The target is an ATP-cone domain-containing protein from Candidatus Saccharibacteria.

Target sequence: MNFVIKSNGVTEAYDSYKLEKSLIEAFRITKSPAGQAEHSTKYVLAEFQKWVQDKPEITSSDISRQVGKILGNIDPSTAYIFKNFKSII

Starting antibody Fv, with heavy (H:) and light (L:) chains each numbered sequentially: VH: EVQLQQSGAELVRAGSSVKMSCKASGYTFRNYYINWVKQRPGQGLEWIGYINHGNGDTKYNEKFKGKTTLTVDKSSSTAYMQLRSLTSEDSAVYFCARANIFINPLLFTYWGQGTTLTVSS VL: DISMTQGTSSLSARLGDRVTISCRASQDVRWYLNWYQQKPDGTVSLLIYYTDNLHSGVPSRFSGSGSGTDYSLTISTLEQEDIATYFCQQGYSPPATFGGGTKLEIK

Backbone model:
Amino acid sequence: MNFVIKSNGVTEAYDSYKLEKSLIEAFRITKSPAGQAEHSTKYVLAEFQKWVQDKPEITSSDISRQVGKILGNIDPSTAYIFKNFKSII
Amino acid sequence: EVQLQQSGAELVRAGSSVKMSCKASGYTFRNYYINWVKQRPGQGLEWIGYINHGNGDTKYNEKFKGKTTLTVDKSSSTAYMQLRSLTSEDSAVYFCARANIFINPLLFTYWGQGTTLTVSS
Amino acid sequence: DISMTQGTSSLSARLGDRVTISCRASQDVRWYLNWYQQKPDGTVSLLIYYTDNLHSGVPSRFSGSGSGTDYSLTISTLEQEDIATYFCQQGYSPPATFGGGTKLEIK
């Protein structure tokens, strides 16, 4: 099944912001300092862009799995929290 | 490898319309935004808008509303831009550029080669 | 609209020089700042995204930095193939907007 984010320009910026918010919330739950959380969030989103840019189709499950994997490489505790969220987007 | 092939140069009269194309090849077209960018000499780059190939949703820069219409033909994996009521101000190179639907519609990862439009009086 | 200003429209440097191109946004664009390279033949390609991330295939001599409203692109050791015009672009808020470009020439 295609991952379908609401896809007009406002919605896409909102969807990007929504994934960012999910990452920030995971860092808040693990009590990471705000500056570190911002830096790590940028890193994860940039690495995810590298991975996703040539993918044909992905699902929300694929996003959770891959973002969780990238985050797990730098912060396993926060990655565990992130992967257990019911909604990432 | 993702490639965007744009239609050839156009020479058209003022007051008329033109429709140029941007054909995507590579793995899949439907999961991308196609953005359009105008470049006049000495004017830099201006974003015109984008179209979601999958569902046809568009977003336009207000400066280009009424001037432009963006469409897609899914069967040929081709996006189109129509410019109407042409004036000399429309003489420019027009690029199409791809953005990923899942992250940021305003990050232009792959660009077409550009279509030169010359509007004559 | 967020306006983007590149302070220098044209820059001449020698092969091997370190070159820095600046870009200022009229308001905070966070890290949503991208750089594009336009070769003399008109070909445009993504160089750096999200301030400092190199796009696939971009040589490591390119780097980006900045935050808030102030950003820069650096070429550590200028090479002949780097003759091009460089544009910054914010992707934070529609409409997307570009700097005026900096044309880099070898002297």
């Amino acid at each position: 099944m295609n991952f379908v984010i609401k896809s007009n320009g406002v919605t896409e910026a909102y969807d990007s912001y929504k994934l960012e918010k999910s990452l920030i919330e995971a860092f808040r739950i693990t009590k990471s300092p705000a500056g570190q959380a911002e830096h790590s969030t940028k890193y994860v989103l940039a690495e995810f862009q590298k991975w996703v840019q040539d993918k044909p189709e992905i699902t929300s499950s694929d996003i959770s799995r891959q973002v969780g994997k990238i985050l797990g490489n730098i912060d396993p505790s926060t990655a565990y929290i992130f992967k257990n969220f019911k909604s990432i987007i | 490898e993702v490639q965007l092939q744009q239609s050839g140069a156009e020479l058209v009269r003022a007051g008329s319309s033109v429709k140029m194309s941007c054909k995507a090849s590579g793995y899949t077209f439907r999961n991308y935004y196609i953005n359009w960018v105008k470049q006049r000499p000495g004017q830099g780059l201006e974003w015109i808008g984008y179209i979601n190939h999958g569902n046809g949703d568009t977003k336009y820069n207000e400066k280009f509303k009424g001037k432009t219409t963006l469409t897609v033909d899914k069967s040929s994996s081709t996006a189109y831009m129509q410019l109407r009521s042409l004036t000399s101000e429309d003489s420019a190179v027009y690029f199409c550029a791809r953005a990923n639907i899942f992250i940021n519609p305003l990050l232009f990862t792959y660009w077409g080669q550009g279509t030169t439009l010359t509007v004559s009086s | 609209d967020i306006s983007m200003t590149q302070g220098t429209s044209s820059l001449s440097a020698r092969l091997g020089d370190r070159v820095t191109i600046s870009c200022r946004a009229s308001q905070d664009v966070r890290w949503y700042l991208n750089w594009y390279q336009q070769k003399p033949d008109g070909t445009v390609s993504l160089l750096i995204y999200y301030t400092d991330n190199l796009h696939s295939g971009v040589p490591s001599r390119f780097s980006g930095s900045g935050s808030g409203t102030d950003y820069s692109l650096t070429i550590s050791t200028l090479e002949q193939e780097d003759i091009a015009t460089y544009f910054c672009q914010q992707g934070y808020s529609p409409p997307a907007t570009f700097g005026g470009g900096t044309k880099l020439e070898i002297k």

All structures and binding effects described here are computed predictions, not measurements.

Q: What does H:Asp57Glu + L:Leu54Ile do to the starting design?

A: Predicted binding is about the same, so the start remains the working design. These conservative changes sit in CDR-H2 and CDR-L2, and neither position makes steady contact with the target before or after.

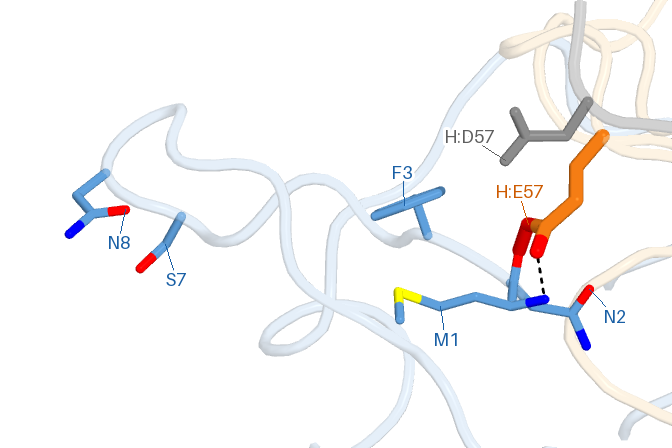
H:Asp57Glu near target Met1, Asn2 and Phe3, with the old side chain gray, the new one orange and target residues blue. Here and below, any dashes link polar atoms that lie close in one sampled model; the text goes by what most predictions agree on, which may be fewer bonds.

Q: How does H:Phe102Lys + L:Asp52Thr fare?

A: It is predicted to diminish binding sharply and is dropped. In the working design, H:Phe102 in CDR-H3 rests against target Ile58, and L:Asp52 in CDR-L2 forms a salt bridge with target Lys42. The mutant cannot be placed reliably, but putting a charge at a hydrophobic contact and removing an ion pair could both hurt.

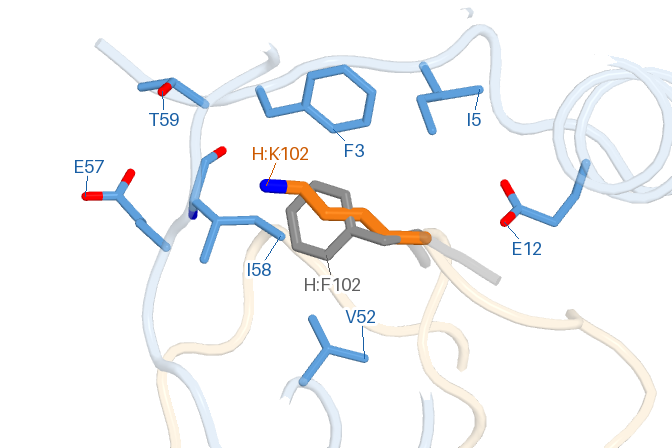
H:Phe102Lys overlaid on the earlier pose, near target Phe3, Val52 and Ile58.

Q: What about H:Tyr33Arg + H:Phe102Asp?

A: The modelled interaction gets much weaker, and no convincing binding arrangement emerges. H:Tyr33 in CDR-H1 has no steady contact to lose, so suspicion falls on the aspartate beside target Ile58. Position 102 seems to dislike either charge, though neither is tested alone.

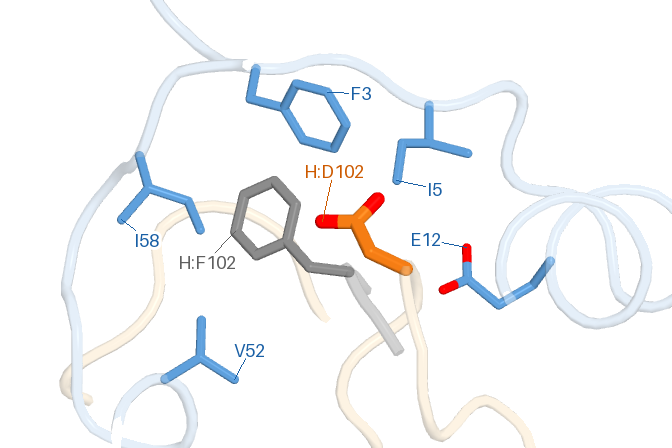
H:Phe102Asp overlaid on the earlier pose, near target Ile5, Val52 and Ile58.

Q: What happens with H:Tyr32Lys + H:Asn55Thr?

A: This pair is predicted to boost binding, and the mutant becomes the working design. Neither original residue engages the target steadily. Now H:Lys32 in CDR-H1 hydrogen-bonds to the backbone of target Lys55, while H:Thr55 in CDR-H2 lies against target Phe3. Lysine can reach a backbone carbonyl, and threonine offers a methyl group to an aromatic ring, so either could contribute. H:Arg30 also gains packing against target Glu57.

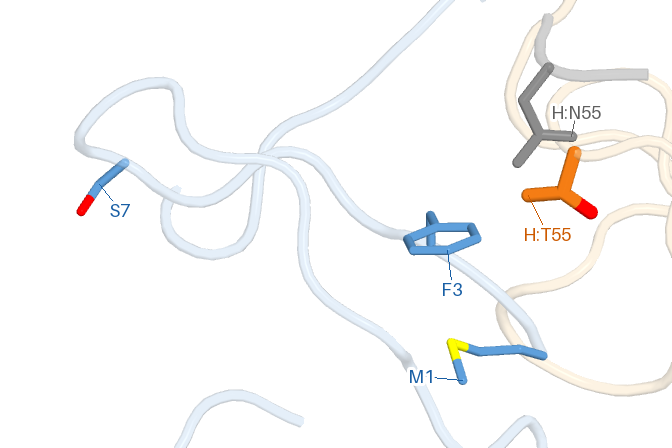
H:Asn55Thr beside target Met1, Phe3 and Ser7.

Q: Where does H:Phe29Leu leave things?

A: It is about level with the working design by the score and is not kept. Neither side chain at this CDR-H1 position holds a target contact. Elsewhere, H:Ile103 meets target Val52 and the L:Tyr92 backbone hydrogen-bonds to target Tyr17, without evident benefit.

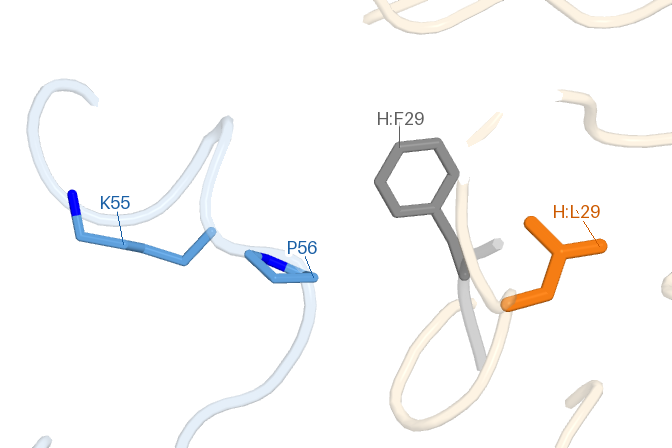
H:Phe29Leu with target Lys55 and Pro56.

Q: What is the effect of H:Asp57Asn + L:Tyr32Lys?

A: The modelled interaction hardly changes, so the working design stands. In CDR-L1, lysine turns a hydrogen bond with target Glu20 into a salt bridge. Meanwhile, H:Asn57 loses the aspartate's hydrogen bond to the target Met1 backbone and only grazes target Asn2. The gain and loss may cancel.

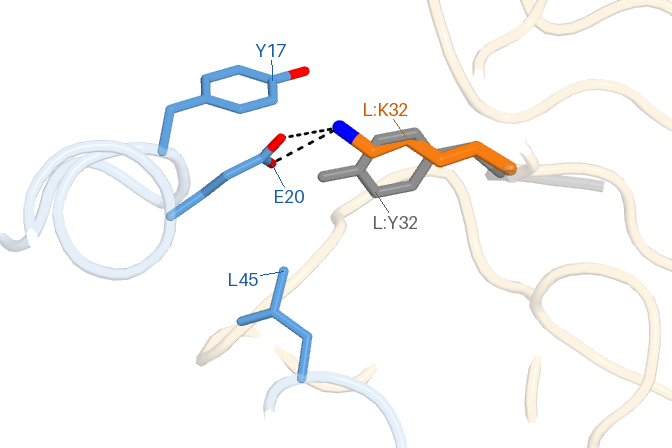
L:Tyr32Lys with target Tyr17, Glu20 and Leu45.

Q: How does H:Asn100Val + L:Arg30His compare?

A: It is far inferior by the score, with no dependable pose. H:Asn100 in CDR-H3 only brushes target Gln49, Val52 and Gln53, whereas L:Arg30 in CDR-L1 forms salt bridges with target Glu20 and Glu38. A shorter, mostly neutral histidine probably cannot replace it, although the valine may share the blame.

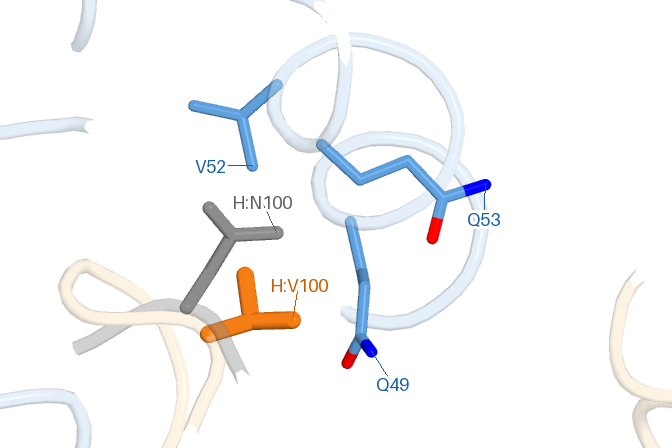
H:Asn100Val beside target Gln49, Val52 and Gln53.

Q: And H:Asn31Ser + H:Leu107Glu?

A: Predicted binding falls steeply, and the mutant's placement is uncertain. H:Asn31 in CDR-H1 touches the target only lightly, while H:Leu107 in CDR-H3 leans on Gln49 in a target helix. Partly burying a glutamate there could be costly, since charged groups resist giving up water, but the two changes are not separated.

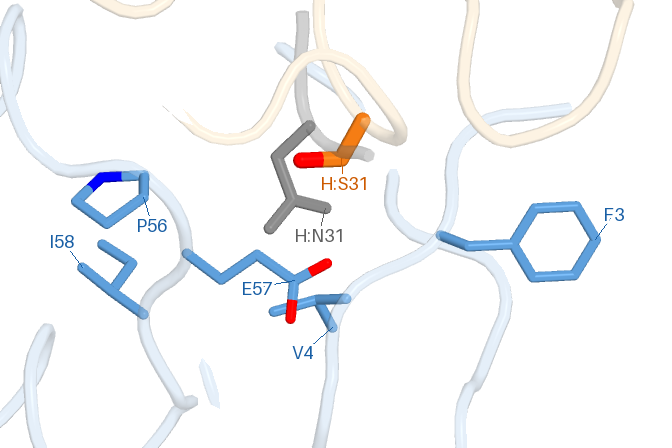
H:Asn31Ser overlaid on the earlier pose, near target Phe3, Val4, Glu57 and Ile58.

Q: What does H:Phe29Tyr do?

A: Predicted binding holds steady, and the change is left behind. Unlike phenylalanine, the tyrosine settles against Pro56 in a target loop. Aromatic rings often pair well with proline, but this contact appears to add little.

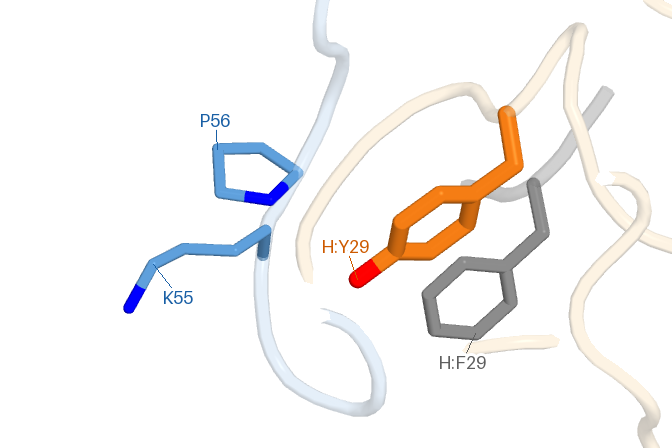
H:Phe29Tyr with target Lys55 and Pro56.

Q: How does H:Arg30Tyr + L:Asn53Ala turn out?

A: It roughly ties by the score and is not adopted. In CDR-H1, arginine's packing against target Glu57 gives way to a glancing contact with target Pro56. In CDR-L2, both asparagine and alanine merely skim target Ala46. Neither original side chain looks essential.

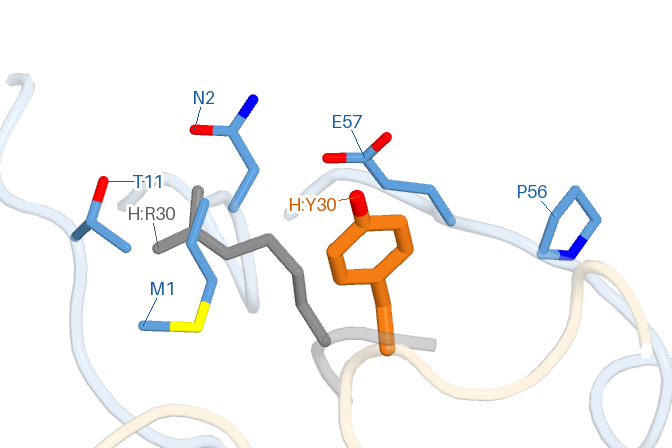
H:Arg30Tyr near target Pro56 and Glu57.

Q: What comes of H:Ile103Val + L:Tyr32Lys?

A: The modelled interaction gets stronger, making this the working design. The smaller valine in CDR-H3 still nestles against target Phe48 and Gln49, and L:Lys32 again replaces a hydrogen bond to target Glu20 with a salt bridge. H:Asn100 gains packing with target Val52 and H:Thr109 a hydrogen bond to target Gln49, though H:Glu1 approaches the like-charged target Asp54.

The same lysine brings no net gain alongside H:Asp57Asn. Valine may therefore fit better, or the salt bridge may pay off when H:Asp57 is retained.

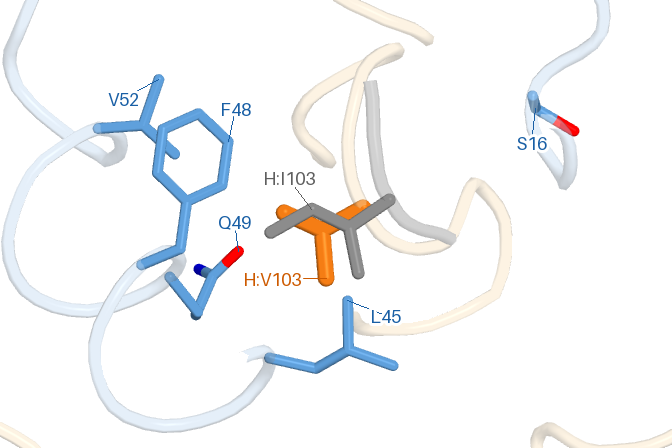
H:Ile103Val among target Ser16, Phe48, Gln49 and Val52.

Q: What about H:Phe102Tyr?

A: This single change is predicted to boost binding and joins the working design. Phenylalanine sits among target Val4, Tyr14, Ile58 and Ile63, its backbone hydrogen-bonded to Tyr14. Tyrosine keeps all of this except Val4, adds packing with target Phe48 and Val52, and hydrogen-bonds to the target Ile58 backbone.

The ring seems to fill a hydrophobic pocket while the hydroxyl finds a polar partner. Nearby, H:Asn31 gains hydrogen bonds to the backbone of target Lys55 and Pro56, and H:Glu1 no longer sits close to target Asp54.

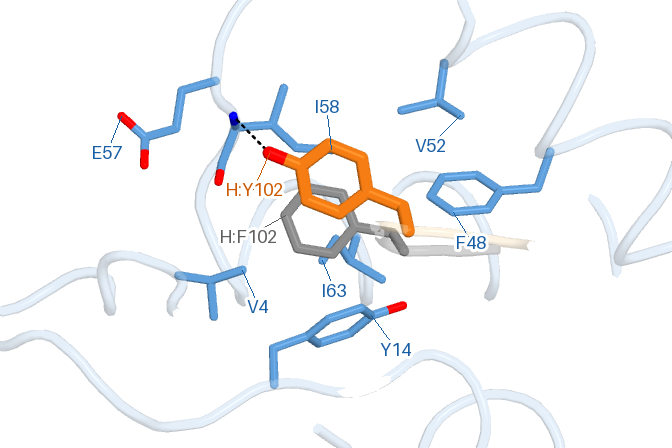
H:Phe102Tyr among target Tyr14, Phe48, Val52, Ile58 and Ile63.

Q: How does H:Asn52Phe + L:Asp52Glu perform?

A: By the score, it is greatly inferior to the working design. L:Glu52 preserves the salt bridge with target Lys42, but H:Phe52 in CDR-H2 loses asparagine's hydrogen bond to target Asn2 and scarcely reaches target Phe3. Hydrogen bonds from H:Asn31 and H:Asn100 to the target also disappear. The bulky ring is the likelier cause, though the longer glutamate could also shift the fit.

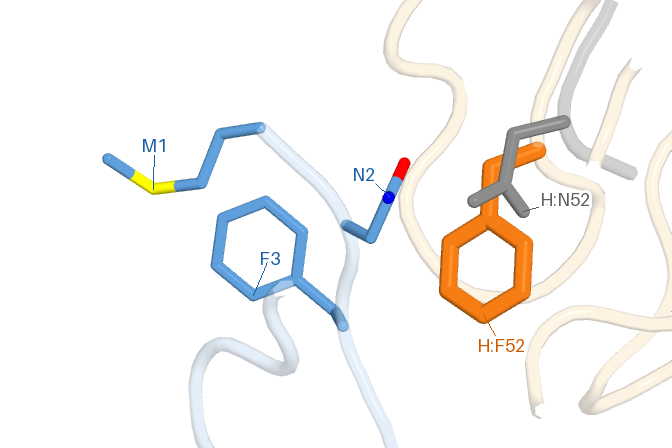
H:Asn52Phe beside target Met1, Asn2 and Phe3.

Q: What follows from H:Thr109Asp + L:Trp31Phe?

A: The pair is predicted to diminish binding severely, leaving no trustworthy pose. L:Trp31 in CDR-L1 lies against target Glu38 and Lys42 and hydrogen-bonds to that glutamate. Phenylalanine is smaller and lacks the ring NH donor, which may explain the loss. A new charge in CDR-H3, where H:Thr109 grazes target Gln49 and Gln53, could matter too.

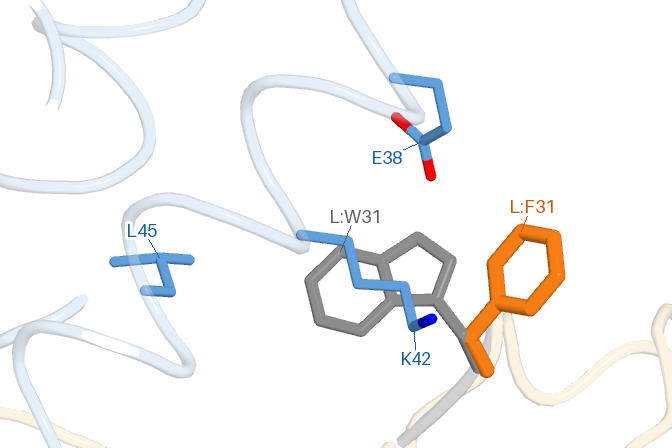
L:Trp31Phe overlaid on the earlier pose, near target Glu38, Lys42 and Leu45.

Q: Where does H:Tyr33Phe + L:Lys32Arg land?

A: The modelled interaction gets weaker, so neither change is kept. Arginine maintains the salt bridge with target Glu20. H:Tyr33 hydrogen-bonds to target Asn2 in the working design, whereas phenylalanine makes no steady contact, which suggests that the missing hydroxyl matters.

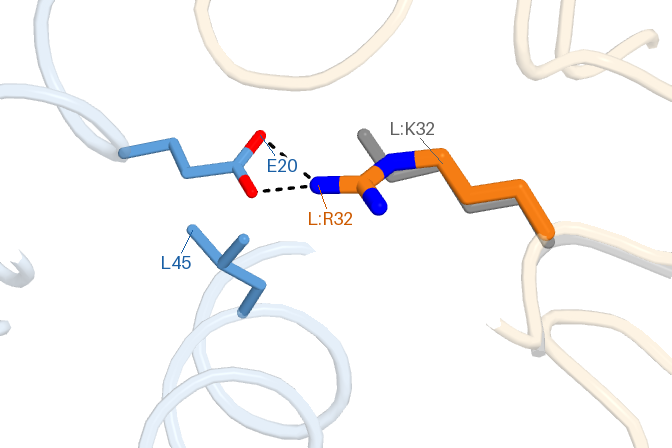
L:Lys32Arg with target Glu20 and Leu45.

Q: What happens with H:Lys32Asp + H:Thr55Ile?

A: Predicted binding drops a long way, and the complex cannot be modelled with confidence. Aspartate cannot donate lysine's hydrogen bond to the target Lys55 backbone. Isoleucine might still cover target Phe3, but lacks the hydroxyl that presumably links H:Thr55 to the target Met1 backbone. Either loss could be responsible.

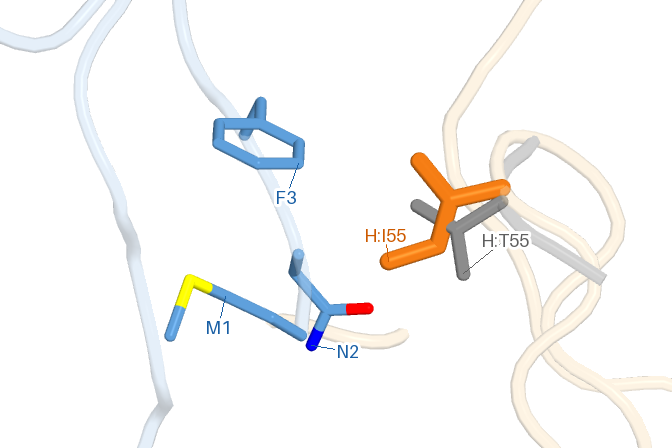
H:Thr55Ile overlaid on the earlier pose, near target Met1, Asn2 and Phe3.

Q: How does H:Tyr33Glu + H:Ile101Lys fare?

A: The modelled interaction becomes far weaker, and the antibody adopts a different pose. In the working design, H:Tyr33 hydrogen-bonds to target Asn2, and H:Ile101 in CDR-H3 presses against the same residue. Neither charged replacement holds a contact, suggesting that this patch prefers the neutral pair.

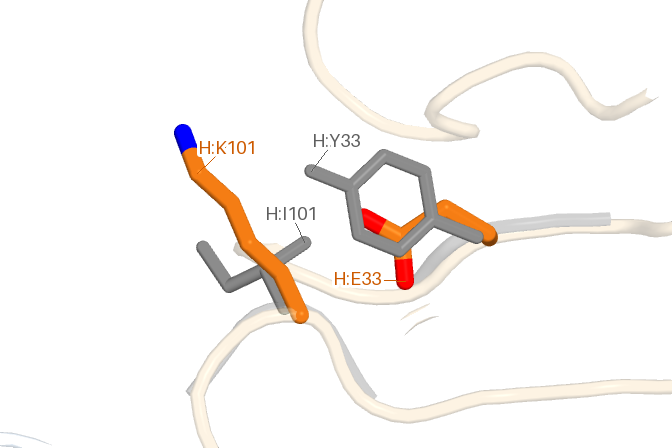
H:Tyr33Glu + H:Ile101Lys, with the old binder overlaid on the new pose and no target residue close enough to draw.

The best design overall carries H:Tyr32Lys + H:Asn55Thr + H:Phe102Tyr + H:Ile103Val + L:Tyr32Lys. It is far superior to the start by the score, and its interface is predicted with confidence.

Final sequence: VH: EVQLQQSGAELVRAGSSVKMSCKASGYTFRNKYINWVKQRPGQGLEWIGYINHGTGDTKYNEKFKGKTTLTVDKSSSTAYMQLRSLTSEDSAVYFCARANIYVNPLLFTYWGQGTTLTVSS VL: DISMTQGTSSLSARLGDRVTISCRASQDVRWKLNWYQQKPDGTVSLLIYYTDNLHSGVPSRFSGSGSGTDYSLTISTLEQEDIATYFCQQGYSPPATFGGGTKLEIK

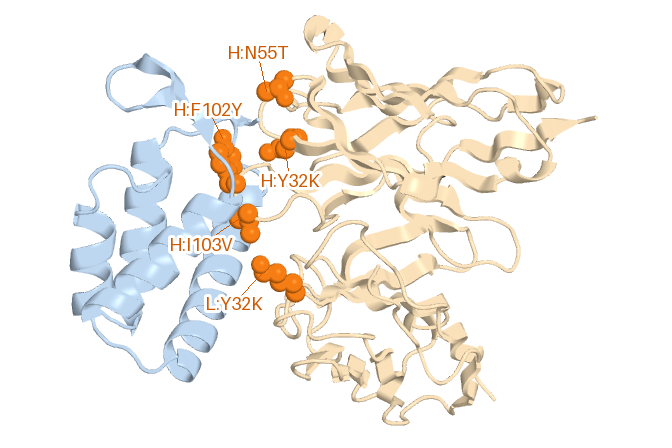
The whole final complex, with the target pale blue, the binder pale orange and side chains that differ from the start as orange spheres.

Against this target, the predictions favor a largely hydrophobic CDR-H3 center. H:Tyr102, the only improvement tested alone, fills the pocket around target Tyr14, Phe48 and Ile58, while H:Val103 and H:Leu107 cover the helix at target Gln49.

Around that center, the favored design matches charges: L:Arg30 and L:Lys32 face the target's Glu20 and Glu38 patch, L:Asp52 pairs with target Lys42, and H:Arg98 with target Asp54. It also supplies hydrogen bonds, from H:Lys32 and H:Thr55 to target loop backbones, from H:Tyr33 and H:Asn52 to target Asn2, and from L:Trp31 to target Glu38.

On the evidence of paired changes, the predictions argue against putting charges in place of H:Ile101, H:Tyr102 or H:Leu107, removing the charge of L:Arg30, or replacing those hydrogen-bonding side chains with purely hydrophobic ones.